# Mutating a minibinder against a DUF1844 domain-containing protein

The target, a DUF1844 domain-containing protein from Actinomycetes (possibly a single domain): MHSEPGQPDGDPVEPIDPVLPVPSADPTAAADPSAGTGGVDPSVSATRDIADVAAVEVITTAAVHLMSAAAVKCGLAEDGPQGRGADYLDLDEARKLITALAALVTAAAPDIGNQHARSLRDGLRSLQLAFREASAFPDAPGEGPGERFTGSVV

The starting minibinder, 91 residues long: SSARERFRETFFPIFFSPLKNGTGFRAEFRALIREDDDDDDDDFEEFLDAVDDFANDENYDDDEFEEASDVFSKFFSNHPALRRQFRFFRR

Here is the predicted structure of the unmutated complex.
């Protein structure tokens, strides 16, 4: 229990709103009031106001995107320009992505719940193994991408 | 192929769990679908109904896993923005 001496009002950008358009401060959408555009990009309304998104959602979404990009760079895509997943293989990029993912998951695990943390760690481990299998000269144990955060995967 | 299958198996629970709880994945999926076509809201609701069927079953057998993979692959092939983000599903 704490009291705040001032009221750090977040941002009441709309001083008055009799009917509606609280998330959409669009001055031009007379013909399109629901999906309005203008000063605030409609993409904000499509993805919800970031002020209303829980941290676990943001973190999990970011981790999912890191996992997807890393999988493609490890050669796991279903198809590429020549119909092969290996067409997108790029282990220098995969290492960057897996390292970032490992750091994110390790830092966030206490805050995202056991089920999410387990799932993300399982995906990360799968990618670390795929990275080793794709490497012509695999890193020594403990030296692969993200292993300074997770420990050796071999 | 084996590495791809191992990764897909770890990935589906991440999708199913957030989508079942109505978290940010629904908003992100809708935003990506709208990048391709504003009229895809009906397809998105049908996809969510199919995903909710899988999200309510925490013990997937091989047949359910294959069915879920087919649902995702079919939906992603019809929505290029999503497919560009998740390229490990079959066409």
């Amino acid at each position: 229990m704490h009291s705040e001496p001032g009221q750090p009002d977040g941002d009441p950008v709309e001083p008055i709103d009799p009917v509606l358009p609280v998330p959409s401060a669009d001055p031009t959408a007379a013909a399109d009031p629901s999906a309005g555009t203008g000063g605030v990009d409609p993409s904000v309304s499509a993805t919800r106001d970031i002020a209303d998104v829980a941290a676990v959602e943001v973190i999990t979404t970011a981790a999912v995107h890191l996992m997807s990009a890393a999988a493609v760079k490890c050669g796991l895509a279903e198809d590429g320009p020549q119909g092969r997943g290996a067409d997108y293989l790029d282990l220098d990029e995969a290492r960057k992505l897996i390292t970032a993912l490992a750091a994110l998951v390790t830092a966030a695990a206490p805050d995202i719940g056991n089920q999410h943390a387990r799932s993300l760690r399982d995906g990360l481990r799968s990618l670390q193994l795929a990275f080793r299998e794709a490497s012509a000269f695999p890193d020594a144990p403990g030296e692969g991408p993200g292993e300074r955060f997770t420990g050796s995967v071999v | 192929s084996s590495a791809r299958e191992r990764f897909r198996e770890t990935f589906f629970p991440i999708f199913f769990s957030p989508l079942k709880n109505g978290t940010g994945f629904r908003a992100e999926f809708r935003a990506l679908i709208r990048e391709d076509d504003d009229d895809d809201d009906d397809d998105f609701e049908e996809f969510l109904d199919a995903v909710d069927d899988f999200a309510n079953d925490e013990n997937y057998d091989d047949d359910e896993f294959e069915e879920a993979s087919d649902v995702f692959s079919k939906f992603f092939s019809n929505h290029p923005a999503l497919r560009r983000q998740f390229r490990f599903f079959r066409r």

The site centred on a helical stretch of the target, where nonpolar V64, M67, A71 and V72 lay among polar T61, H65 and S68. Target E57 marked one end, a loop bearing L76 and E78 the other, and helical residues from S119 to E133 ran alongside. The binder met this surface with helix 1, helix 2, the end of helix 5 and its tail loop.

All structures and effects described here were computed, not measured.

## Round 1: A27H and F86T

Placed in the starting design, A27H and F86T shifted predicted binding very unfavorably. Binder A27 in helix 2 had rested on target T47, and F86 in the tail on target V64 and S68. The variant could not be positioned reliably, so crowding by histidine and loss of aromatic packing were only possible explanations.

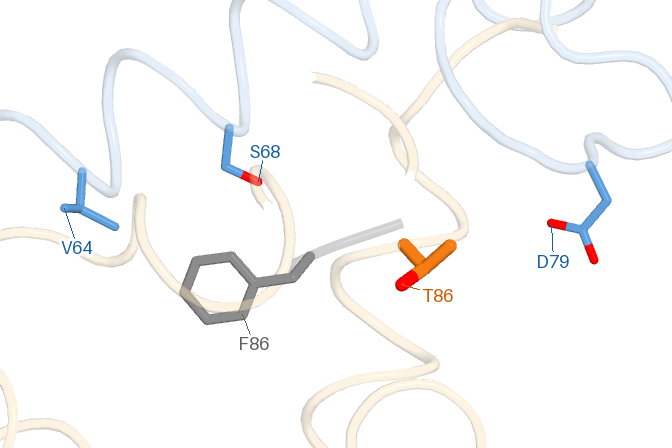
F86T laid onto the earlier pose, with the old side chain gray, the new one orange, and target V64, S68 and D79 blue. Here and below, any dashes link polar atoms that lie close in one sampled model; only those that persist from model to model count as bonds in the text.

## Round 2: F7Q and P13S

The F7Q and P13S variant was predicted to bind more weakly than the starting design. In helix 1, F7 had nestled among target M67, A71, L76 and L127, whereas P13 only grazed target S119. Polar glutamine probably suited that greasy pocket poorly, although no dependable arrangement emerged to show it.

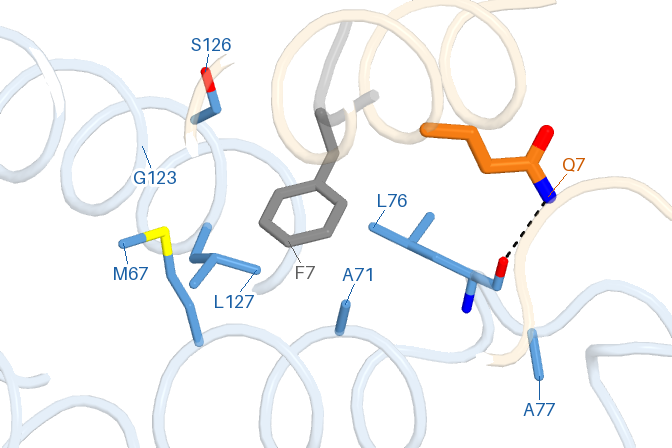
F7Q among target M67, A71, L76 and L127.

## Round 3: Q85F and F88M

When Q85F and F88M were introduced, predicted binding weakened greatly. Target S68 had formed a hydrogen bond with the backbone of binder Q85, in helix 5, and touched binder F88 in the tail. The variant's placement was too uncertain to explain the loss.

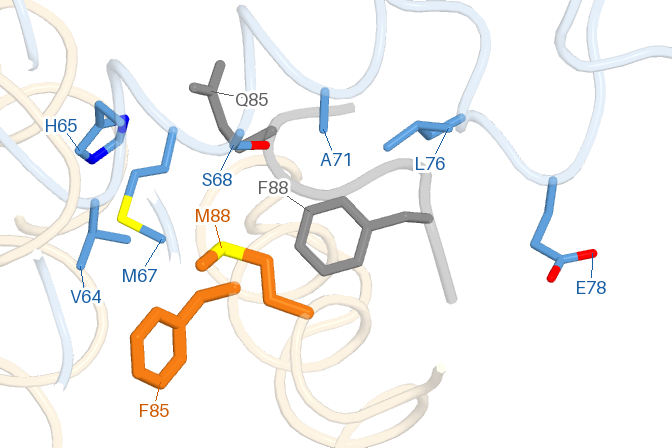
Q85F and F88M laid onto the earlier pose near target H65, S68 and A71.

## Round 4: R34K and R87E

Incorporating R34K and R87E sharply reduced predicted affinity. R34 in helix 2 had scarcely reached target A46, but R87 in the tail had lain against target V72 and hydrogen-bonded to target Y88 and, backbone to backbone, E78. Reversing its charge beside an acidic loop was the likelier cause, though the variant had no trustworthy placement.

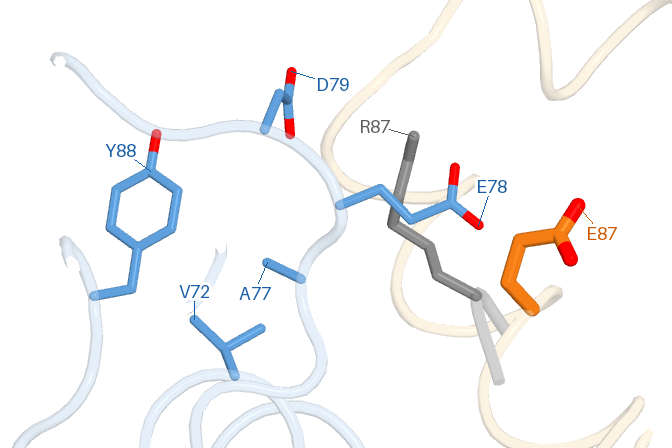
R87E beside target V72, E78, D79 and Y88.

## Round 5: I14N and G24K

Under I14N and G24K, the modelled interface became much weaker. I14 in helix 1 had contacted target M67, S119 and L120, while the backbone of G24 in helix 2 had hydrogen-bonded to target E57. Asparagine may have been too polar or lysine poorly accommodated; without a reliable complex, the cause stayed open.

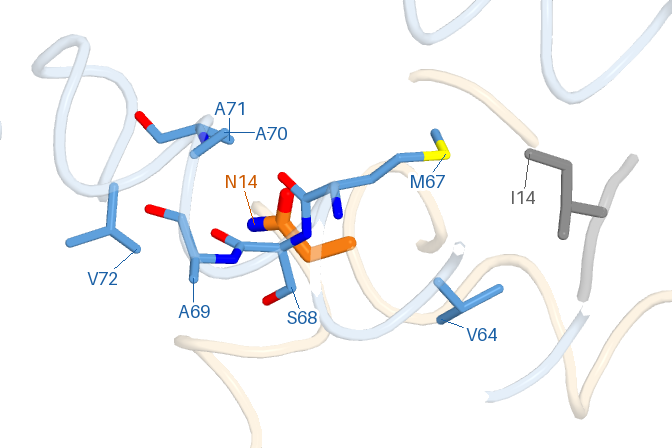
I14N laid onto the earlier pose, with target V64, M67, S68 and A71.

## Round 6: P18D and G24L

With P18D and G24L, the binder far outperformed the starting design in predicted binding. P18 in helix 1 had leaned on target H116. As the binder shifted, D18 instead met target T60 and T61, hydrogen-bonding to the latter. L24 kept the backbone bond to target E57 and added packing against it, while binder T23 gained hydrogen bonds to the same glutamate.

Removing a rigid proline and replacing a flexible glycine may have seated this region better, but their contributions were not separated. Both mutations were carried forward.

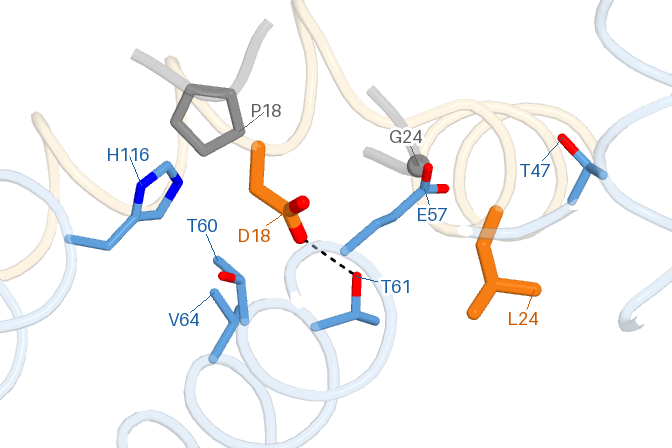
P18D and G24L with target E57, T60, T61 and H116.

## Round 7: D18E and F89A

D18E and F89A, placed in the best design so far, moved predicted binding unfavorably. The longer E18 still touched target T60 but lost T61, and A89 gave up the tail's faint contact with target E78. The binder also shifted, breaking the salt bridge from its R8 to target E78, so the cost may have been spread across the interface.

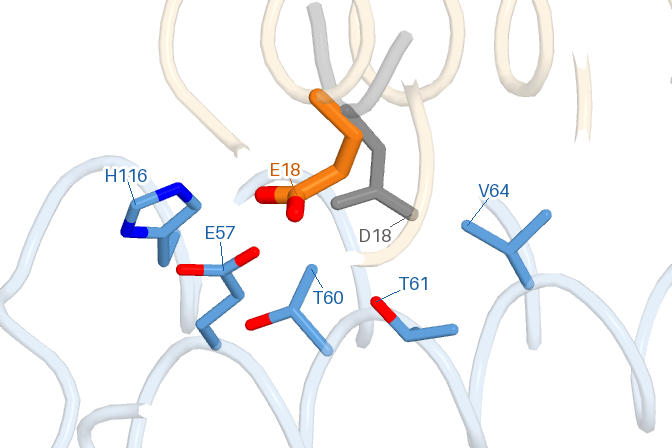
D18E near target T60 and T61.

## Round 8: R87E and F88M

The R87E and F88M variant was predicted to bind far more weakly than the best design so far. E87 retained only its contact with target V72, forfeiting a salt bridge to target D79 and hydrogen bonds to target E78 and Y88. M88 kept target A71 and reached L76, but left S68, V72 and A77. Charge repulsion and poorer packing plausibly combined to unseat the tail.

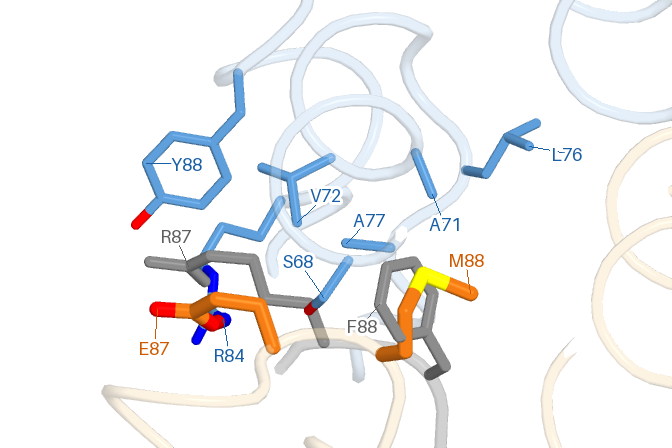
R87E and F88M with target A71, V72, L76 and Y88.

## Round 9: R8E and R87F

Once R8E and R87F were introduced, computed binding weakened. E8 in helix 1 lost the salt bridge to target E78. F87 lay against target A71, V72 and A77, but lacked arginine's bonds to target E78, D79 and Y88. Nonpolar contact apparently could not replace these polar interactions.

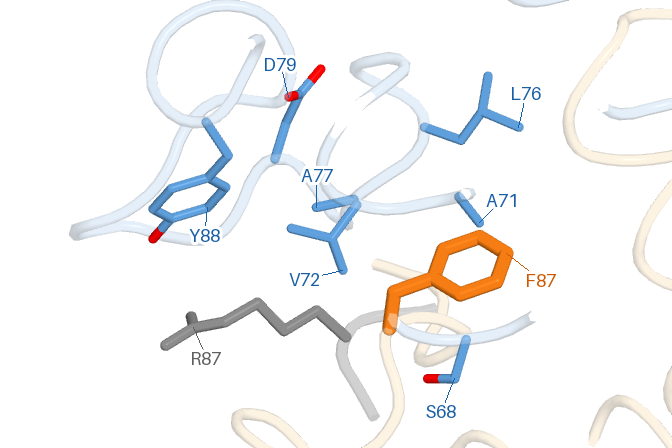
R87F near target A71, V72, A77 and D79.

## Round 10: R4I and T23Y

Incorporating R4I and T23Y lowered predicted affinity. In helix 1, I4 still touched target L76, but could neither bond to the backbone of target L76 and A77 nor pair with E78. Y23 in helix 2 made new hydrogen bonds to the backbone of target S45 and T47, but kept only its backbone bond to E57. The losses seemed to outweigh the gains.

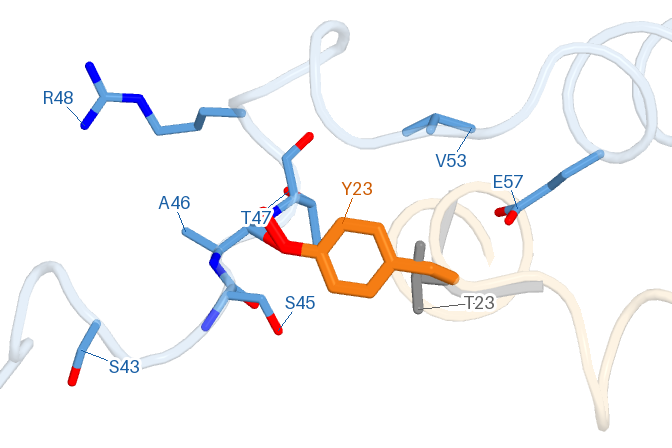
T23Y beside target S45, A46, T47 and E57.

## Round 11: D18S and R30M

Under D18S and R30M, the modelled interface became neither appreciably stronger nor weaker, and the pair was not kept. S18 lost the hydrogen bond to target T61, while position 30 in helix 2 had no stable contact before or after. Either that bond was dispensable, or new contacts compensated, such as a salt bridge from binder R83 to target E78.

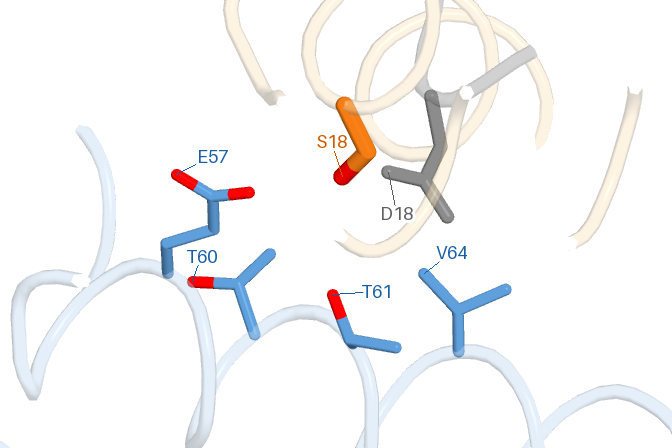
D18S near target T60, T61 and V64.

## Round 12: R6A and T23A

The pair R6A and T23A surpassed the best design so far in predicted binding. A6 in helix 1 gave up a salt bridge to target E133. A23 lost threonine's side-chain bond to target E57, but kept the backbone bond and settled against target T47. Binder R4 also gained a bond to the backbone of target G75.

Exposed polar pairs compete with water, and alanine favors helices, which may explain why the trade paid. Both mutations were carried forward.

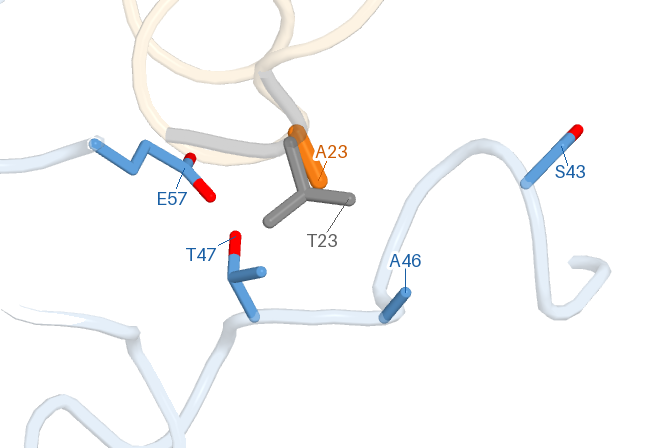
T23A with target T47 and E57.

## Round 13: T10A and Q85M

Added to the best design so far, T10A and Q85M shifted predicted binding unfavorably. A10 in helix 1 stayed against target D122 but had no hydroxyl to bond with S126, whereas M85 preserved the backbone bond to target S68. The missing hydroxyl was a plausible cause, although the binder also moved.

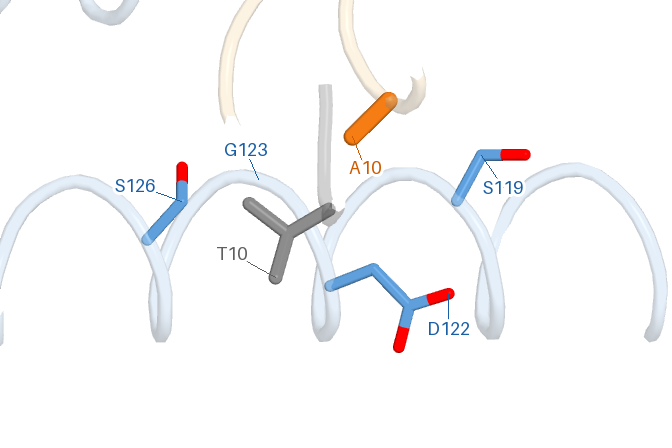
T10A beside target D122 and S126.

## Round 14: F25W and R83G

The F25W and R83G variant was expected to bind much more weakly than the best design so far. W25 in helix 2 still covered target T61, V64 and H65, even adding a hydrogen bond to T61. G83 lost a salt bridge to target D79. Glycine may also have loosened helix 5, or the larger ring may have displaced its neighbors.

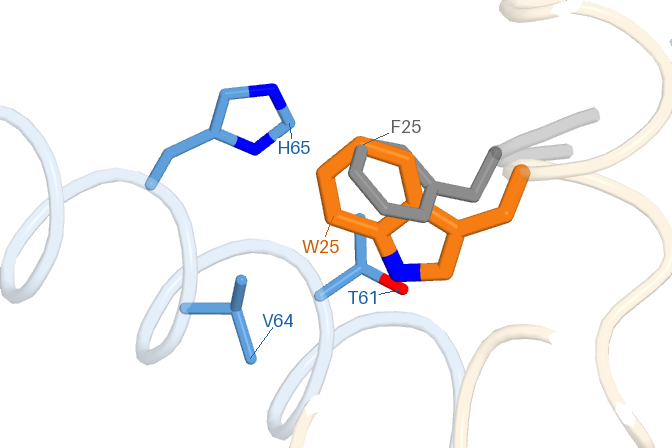
F25W against target T61, V64 and H65.

## Round 15: F86L and F89M

When F86L and F89M entered the tail, predicted binding fell steeply. Binder F86 had pressed against target H65 and S68, but leucine merely brushed S68, and the backbone bond from binder Q85 disappeared. M89 lost only a marginal contact with target E78, making the missing ring at 86 the likelier cause.

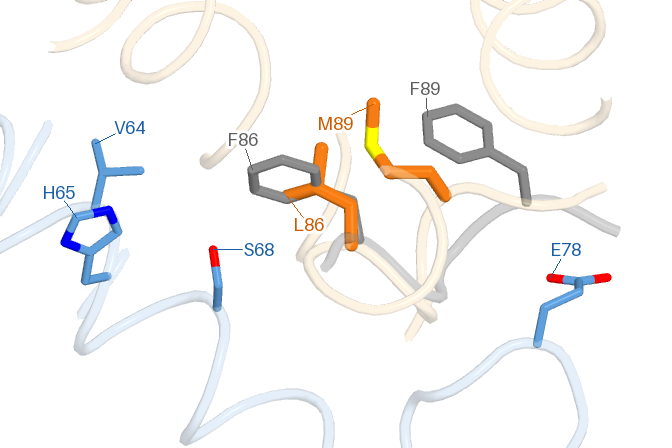
F86L and F89M with target H65, S68 and E78.

## Round 16: I14T and F25L

Incorporating I14T and F25L left predicted affinity about the same, and neither was kept. The smaller T14 only skimmed target M67, S119 and L120, as L25 did target T61 and H65. New packing by binder L24 against target V53, E57 and V58 may have compensated.

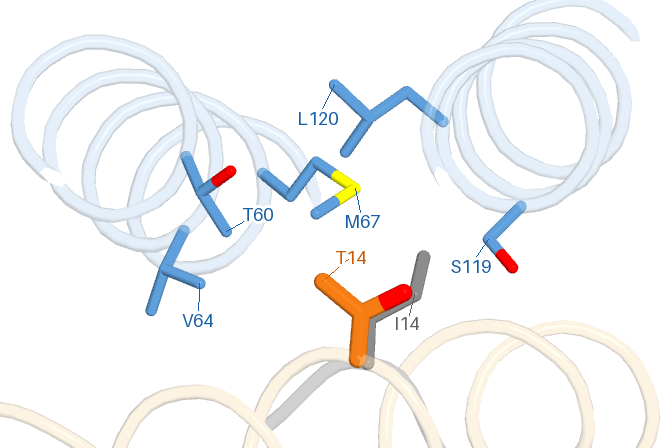
I14T near target M67, S119 and L120.

## The design with R6A, P18D, T23A and G24L

The best design overall: SSAREAFRETFFPIFFSDLKNGALFRAEFRALIREDDDDDDDDFEEFLDAVDDFANDENYDDDEFEEASDVFSKFFSNHPALRRQFRFFRR

Its interface was modelled with confidence, and its predicted binding far exceeded that of the starting design.

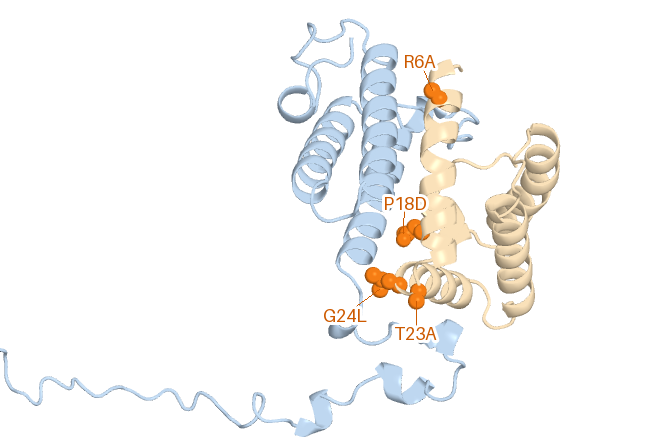
The final complex, with the target pale blue, the binder pale orange, and the side chains changed by R6A, P18D, T23A and G24L as orange spheres.

## What this target wants from a binder

Because mutations came in pairs, preferences at single positions remained inferences. The predictions favored aromatic rings on the target's central helix: binder F7 by target M67 and A71, binder F86 on target H65 and S68, and binder F88 by target V72. Binder F11 shared this surface but was never varied. Around the acidic loop bearing target E78 and D79, they favored arginines at binder positions 4, 8, 83 and 87, which offered positive charge and hydrogen bonds.

Near target E57, the preferred arrangement was a small A23 and a nonpolar L24 on the binder, both bonding through their backbones. Short polar side chains suited binder positions 10 and 18, while position 6 needed no salt bridge. Binder positions 14 and 25 together tolerated somewhat smaller residues.

The predictions disfavored variants with acidic residues at binder positions 8 or 87, those lacking the rings at 7, 86 or 88, and the pairing of tryptophan at 25 with glycine at 83.